The target was a C-type lectin domain-containing protein from the mojavensis species complex, possibly represented here by a single domain.

Target sequence (residues cited without a prefix): MPNRWYRLGGRWTALWLSIGMLVGLQLAHGMRCKVPYEKVQNDYCYFIADEEPLASSFSNFCYQDKRTSRVCLDSDAEMRVLADHLYASGYQNGTRFWSAGHRWPGDLQFYWNYFGRARSINYTNWLAGEPSSGMGRNCVLLTLQAGELFMSTESCYTRAVDICEQLLSNEPTVMH

Starting antibody Fv (heavy chain H: and light chain L:, each numbered sequentially): VH: EVQLVESGGGLVQPKGSLKLSCAASGFYFMNSIFNWVRQAPGKGLEWVARIRALYKNYVTYYADSVKDRFTISRDDSQSMLYLQMNNLKTEDTAMYYCVRRRPPYWGQGTSVTVSS VL: DIQMTQSPASLSASVGETVTITCRASGNIDDDLAWFQQKQGKSPQLLVYNADRLADGVPSRFSGSGSGTQYSLKINSLQPEDFGSYYCQHDGDSHYTFGGGTKLEIK

This is the structural model for those sequences.
Amino acid sequence: MPNRWYRLGGRWTALWLSIGMLVGLQLAHGMRCKVPYEKVQNDYCYFIADEEPLASSFSNFCYQDKRTSRVCLDSDAEMRVLADHLYASGYQNGTRFWSAGHRWPGDLQFYWNYFGRARSINYTNWLAGEPSSGMGRNCVLLTLQAGELFMSTESCYTRAVDICEQLLSNEPTVMH
Amino acid sequence: EVQLVESGGGLVQPKGSLKLSCAASGFYFMNSIFNWVRQAPGKGLEWVARIRALYKNYVTYYADSVKDRFTISRDDSQSMLYLQMNNLKTEDTAMYYCVRRRPPYWGQGTSVTVSS
Amino acid sequence: DIQMTQSPASLSASVGETVTITCRASGNIDDDLAWFQQKQGKSPQLLVYNADRLADGVPSRFSGSGSGTQYSLKINSLQPEDFGSYYCQHDGDSHYTFGGGTKLEIK
């Protein structure tokens, strides 16, 4: 006599696979960037504020929402993703952008203003001769060059384009 | 790779109408500011119109020479820029370029001839 | 409105010569100036932006300079491929303003 709940096991397996696929699709569908931020490599939300008036480091344009910040580069991989994205968009070598990087006057340690909170900078990619030891050069610019984004110290009054980043949304597209 | 491809040019009689299109690809169209620029045969470059991005409420600007006759518009879902040209005059005869403002990129142009 | 006055309108030069093209703005444009090259039957191509920054792939014999209301494009050691038309451009808040152009011809 054939084992009938052997067939039930098969149906249970098919049910589990269907449920797992639906949940996976719903979660992936919910991860996105809010306008005007662009999703890059499914990992990052960036907004290049090239059409805004040039900003000093004191601008809070990128900090109008607790989920937004000036860009913080935490790895060589992230730096290359952003550099590739800028080139693909048509930005040229020598273009300069504000990052979230700074140091307090008289301090040697650099910090990201990471979504409104200080976080020590561990990854660096300095231009040759940077960081400057000069007084008054306490804010970190990024320069697009030769496939990379290089860091340099500048006066915080320097005018440049902001690059903002946004935390990916955890909310599904069909619910809050 | 950034591409801007203009189309819709042709021969049209004075007081006629024509709609130019520009198909964009290879960049995030929604945040870009676009222009139309024209060049009459053997002449210099003349700015025609500009349209800003959605987060700037699609504000538009026009050269005085085309104001009230031309309308710039965009469709972000299809990455398309348009120029509706009405009441055309012979002085509107030109090559028309679709131009992304920043970083700058120029299409190859589409030719418009307004002639009896 | 800013007006751009470009000179000369026409220029003849030989291969190997150095030439300078100028643009004068009717008011201060804060280095918000670009230079474009246009070859016969082609769209304009960016050479210089922000007055003195060379676009990617542009030979180093090209250079931009100037500030305020006075700007120049210099082409050292002209090559055969440099002949064509040149335009300066100011990118204002609402619109572009172009210089009248310079036709650079082989002597």

All structures and all effects of sequence changes were computational predictions, and none was measured.

The variant H:K56Y + H:R101H was predicted to destabilize the complex relative to the starting design, which served as the parent. H:K56 in CDR-H2 had formed a salt bridge with E52, and H:R101 in CDR-H3 had formed one with E51. Tyrosine is neutral and histidine mostly so, which suggested a loss of charge pairing with this acidic target loop. The variant could not be placed reliably on the target, and the two swaps could not be judged separately.

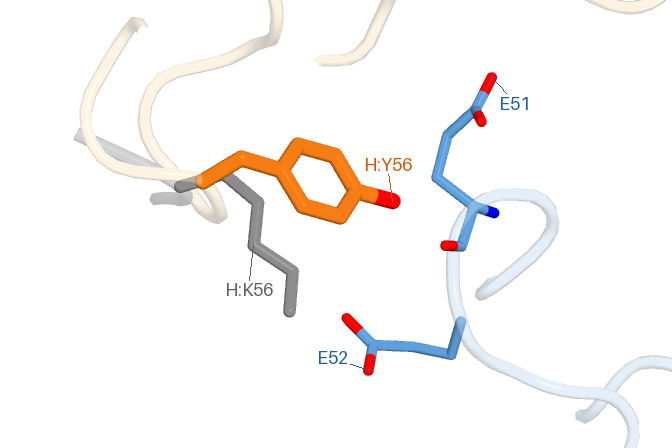
H:K56Y on the parent's pose near E51 and E52, with the old side chain in gray, the new one in orange and target residues in blue. Throughout, dashed lines are the polar contacts of just the one model drawn; the text follows the consensus of the predictions, so the two can differ.

Destabilization was also predicted for H:Y28K + H:R102A + H:P103L. In the parent, H:Y28 of CDR-H1 lay against E38, and H:P103 of CDR-H3 rested on G90 and Y91. H:R102 contacted D50 and E51, hydrogen bonding to the backbone of the former and pairing with the charge of the latter. Alanine lacks the reach and charge for that role, and replacing proline may have loosened the loop. Lysine could in principle pair with E38, but no dependable pose emerged to show this.

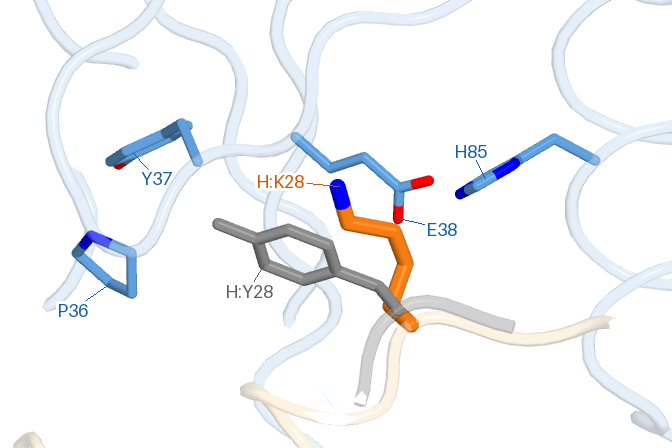
H:Y28K overlaid on the parent's pose, with P36, Y37, E38 and H85.

Combining H:I33R + H:R102A + L:Y49S was predicted to make the complex less stable. H:I33 in CDR-H1 had packed against E51, while the framework residue L:Y49 had touched Q92 and hydrogen bonded to the backbone of N93. The binding mode became uncertain. An arginine at H:33 apparently did not make up for removing both the H:R102 side chain and the light-chain ring, although it may itself have fitted poorly.

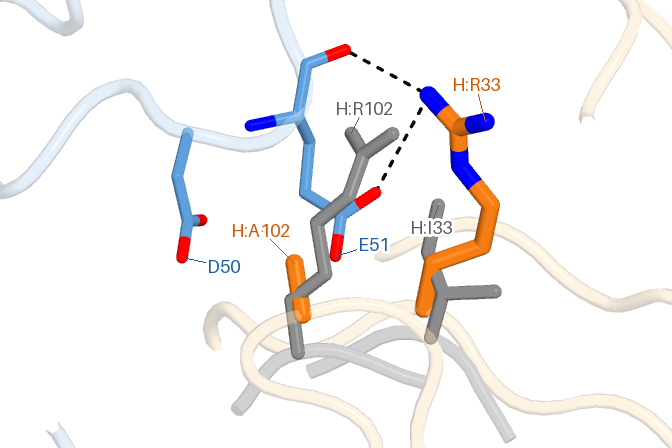
H:R102A and H:I33R beside D50 and E51.

The single swap H:Y55H was predicted to destabilize the complex. This CDR-H2 tyrosine had packed against P36 and F47, a nonpolar patch well suited to an aromatic ring. The smaller, more polar histidine may have covered the patch less well, though the variant's own contacts could not be established.

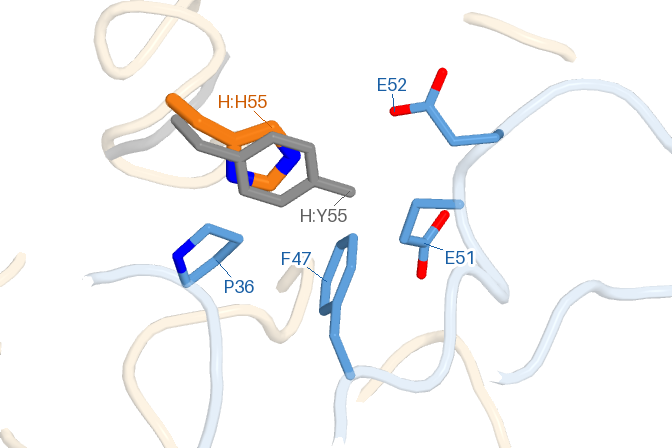
H:Y55H superimposed on the parent's pose among P36, F47, E51 and E52.

With H:R101Y alone, predicted stability fell. Tyrosine could not reproduce the arginine's salt bridge to E51, and the model settled on no clear arrangement. Together with the earlier histidine-containing variant, this suggested that a ring was a poor substitute for a long cationic side chain here.

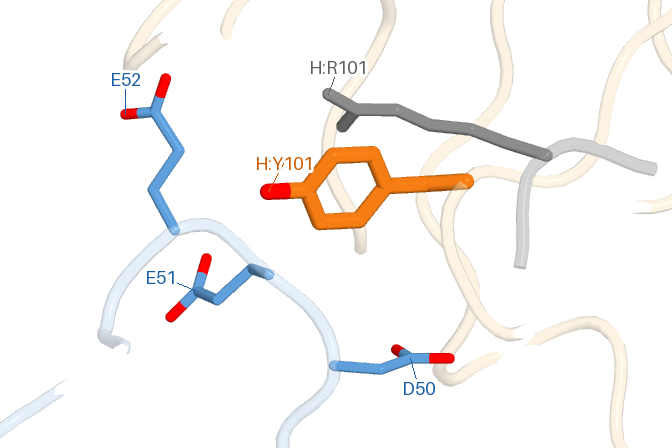
H:R101Y next to D50, E51 and E52.

H:Y55F was predicted to destabilize the complex as well. Phenylalanine retained the ring that had met P36 and F47 and lacked only the hydroxyl, yet it yielded no trustworthy pose. The parent's packing contacts did not explain this result.

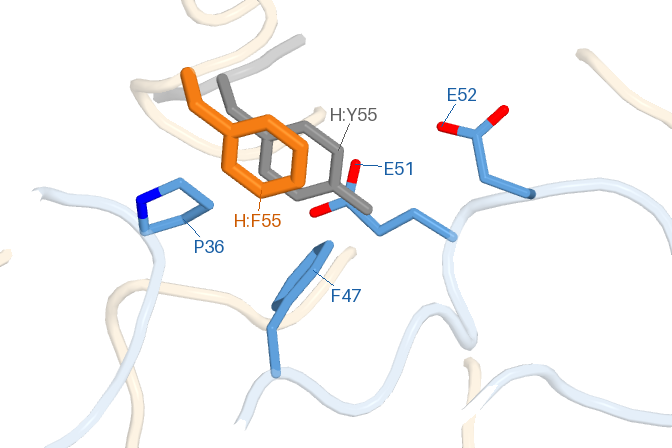
H:Y55F with P36, F47, E51 and E52.

The pair L:Y49F + L:D93G was predicted to stabilize the complex, and this variant became the parent. L:F49 still lay against Q92 but gave up the hydrogen bond to the N93 backbone. Position L:93, in CDR-L3, had no persistent target contact as either aspartate or glycine. Elsewhere, H:R102 lost its salt bridge with E51. These contact losses did not account for the gain. Removing a negative charge from an antibody facing an acidic loop might have helped, as might a change in CDR-L3 flexibility, but neither swap was tested alone.

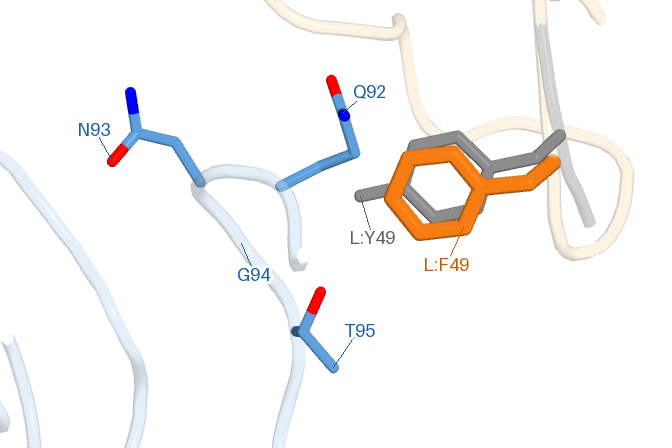
L:Y49F alongside Q92, N93, G94 and T95.

On this new parent, H:R102L was predicted to destabilize the complex strongly. Even without its E51 salt bridge, the arginine had packed against D50 and E51 and hydrogen bonded to the D50 backbone. Leucine offered a nonpolar surface but no side-chain donor or charge, and the variant's placement was unresolved. The position therefore seemed to need polar reach as well as bulk, consistent with the variants containing H:R102A.

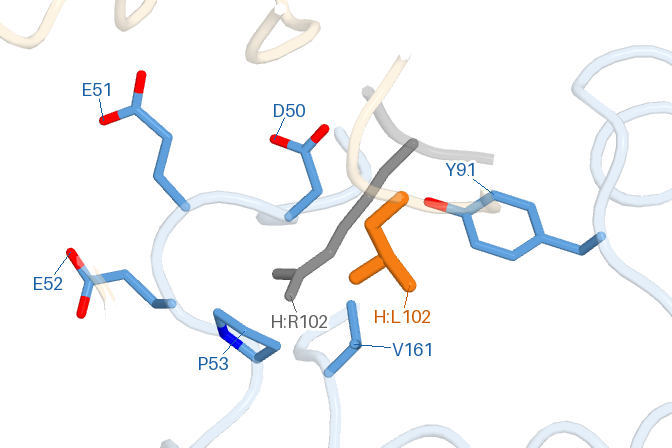
H:R102L amid D50, E51, E52, P53, Y91 and V161.

A large predicted destabilization followed H:Y55N. In the current parent, H:Y55 hydrogen bonded to E52 in addition to packing against P36 and F47. Asparagine can donate hydrogen bonds but was probably too short and polar to serve both roles, and no reliable pose was obtained. A need for both ring and hydroxyl would also fit the histidine and phenylalanine results, although the E52 bond had not been evident in the starting design.

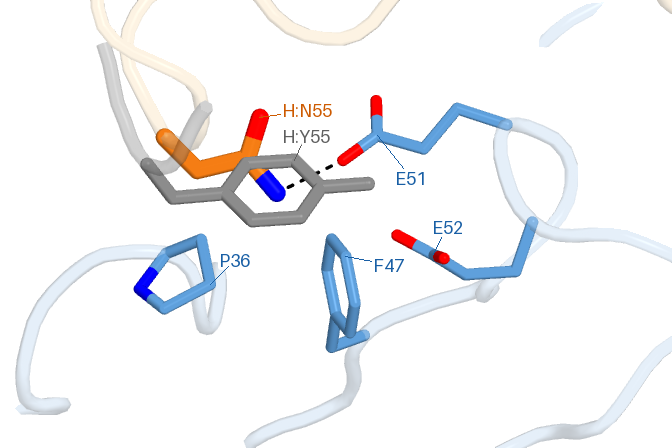
H:Y55N in the vicinity of P36, F47, E51 and E52.

The variant H:Y55F + H:R101M + L:F49I was predicted to be much less stable in complex than the parent. It removed the hydroxyl available to E52, the charge paired with E51 and the ring resting on Q92. Methionine might have preserved some of the packing of H:R101 against E51, but it could not form the salt bridge. With the binding mode undefined, the loss could not be assigned to any one swap.

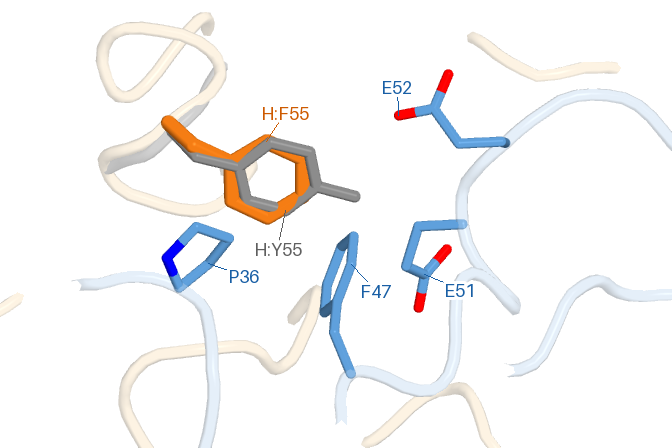
H:Y55F mapped onto the parent's pose, with P36, F47, E51 and E52.

H:R100P + H:R102I + L:F49Y was predicted to destabilize the complex markedly. H:R100 in CDR-H3 had hydrogen bonded to the backbone of S89, and proline both lacks a donor and restricts the loop. Isoleucine at H:102, like leucine, was nonpolar where the arginine had bonded to the D50 backbone. The variant had no well-defined pose. Because L:F49Y only restored the starting residue beside Q92, the heavy-chain swaps were the likelier causes.

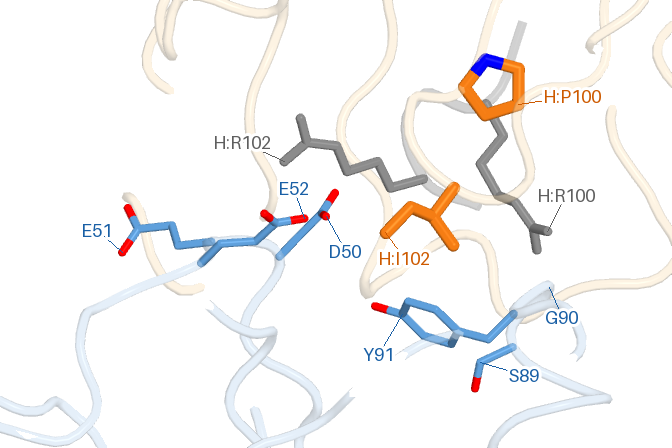
H:R102I and H:R100P with D50, E51, E52, S89, G90 and Y91.

For H:M30G + H:Y55F + L:R53Y, the prediction was a severe destabilization. Glycine removed the CDR-H1 side chain that had packed against V35, and phenylalanine again lacked a hydroxyl for E52. L:R53 in CDR-L2 had been close to the like-charged R96, so tyrosine might have eased a repulsion. Any such benefit was hidden in a variant that could not be positioned with confidence and included a swap already unfavorable alone.

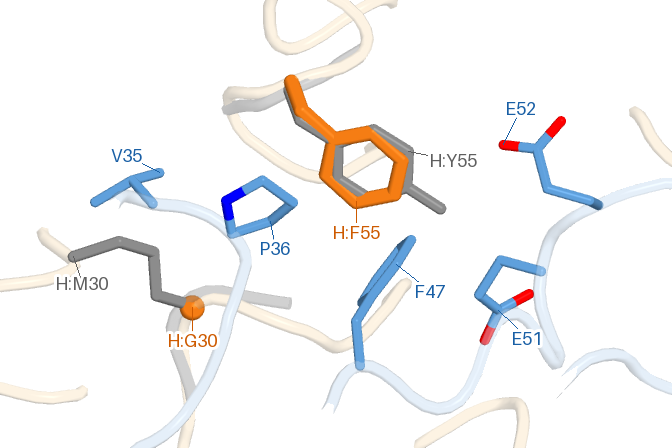
H:Y55F and H:M30G placed on the parent's pose near V35, P36, F47, E51 and E52.

The conservative swap H:K56R was predicted to stabilize the complex and was carried forward into the parent. The lysine had formed a salt bridge with E52, whereas the arginine in this model only grazed F61. The contacts thus offered no clear explanation. Arginine did preserve the positive charge near the acidic loop, unlike the tyrosine tried earlier, and its longer, broader side chain may have suited the site better.

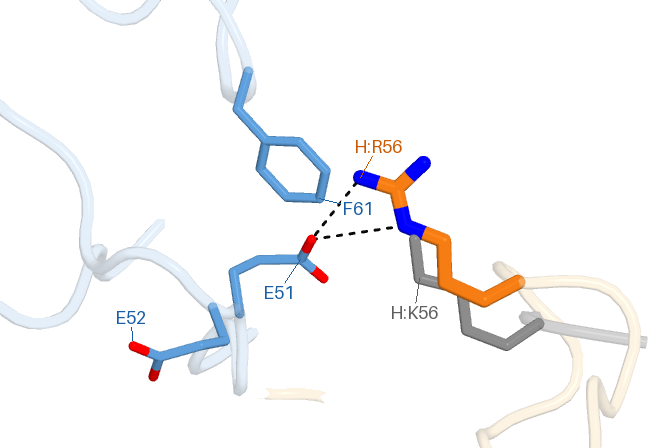
H:K56R with E51, E52 and F61.

Adding H:I33Y + L:R53K + L:G93Y was predicted to stabilize the complex further, and all three swaps were retained. H:I33 no longer had a consistent target contact in the parent, while H:Y33 packed against E51 and hydrogen bonded to it through its own backbone. H:R101 also gained a hydrogen bond to the E51 backbone. Position L:53 brushed G94 as either arginine or lysine, and L:93 still made no lasting contact. A closer fit around E51 was the most plausible source of the gain, although H:I33Y was not tested separately.

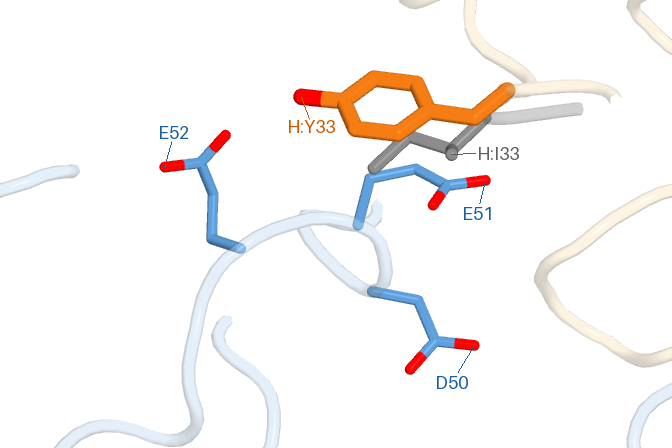
H:I33Y beside D50, E51 and E52.

The best design overall carried H:I33Y + H:K56R + L:Y49F + L:R53K + L:D93Y. It was predicted to form a far more stable complex than the starting design, with moderate confidence in the interface. In its model, H:R56 formed a salt bridge with E52, and H:R102 formed one with D50.

Final sequence: VH: EVQLVESGGGLVQPKGSLKLSCAASGFYFMNSYFNWVRQAPGKGLEWVARIRALYRNYVTYYADSVKDRFTISRDDSQSMLYLQMNNLKTEDTAMYYCVRRRPPYWGQGTSVTVSS VL: DIQMTQSPASLSASVGETVTITCRASGNIDDDLAWFQQKQGKSPQLLVFNADKLADGVPSRFSGSGSGTQYSLKINSLQPEDFGSYYCQHDGYSHYTFGGGTKLEIK

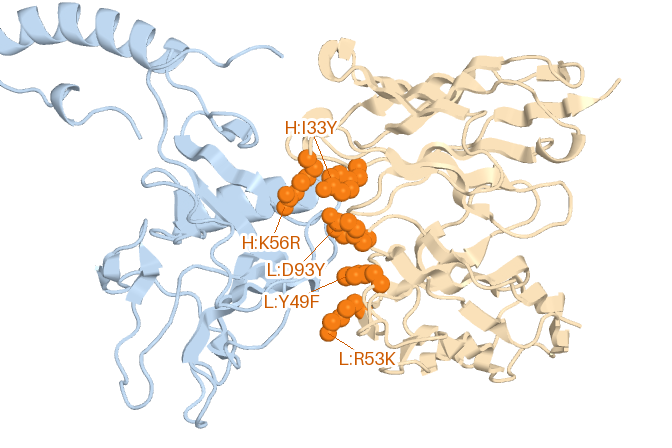
The final complex, with the target in pale blue, the antibody in pale orange and side chains that differ from the start as orange spheres.

Overall, the predictions favored long, positively charged side chains facing the target's D50–E52 loop: arginines at H:102, H:101 and H:56, paired with D50, E51 and E52, respectively. The best design added tyrosine at H:33 against E51. At H:55, tyrosine was preferred to every alternative tried, probably because it could both cover P36 and F47 and reach E52.

Other contacts were retained but less directly tested. In CDR-H1, H:Y28 met E38, H:M30 met V35, and H:N31 packed against P36 and F47 while bonding to the P36 backbone. Along the S89–N93 stretch, H:R100 bonded to the S89 backbone, H:P103 rested on G90 and Y91, an aromatic ring at L:49 lay against Q92, and L:D56 hydrogen bonded to Q92 and N93. The predictions argued most clearly against replacing H:R101 or H:R102 with uncharged residues, and against shrinking H:Y55 or removing its hydroxyl.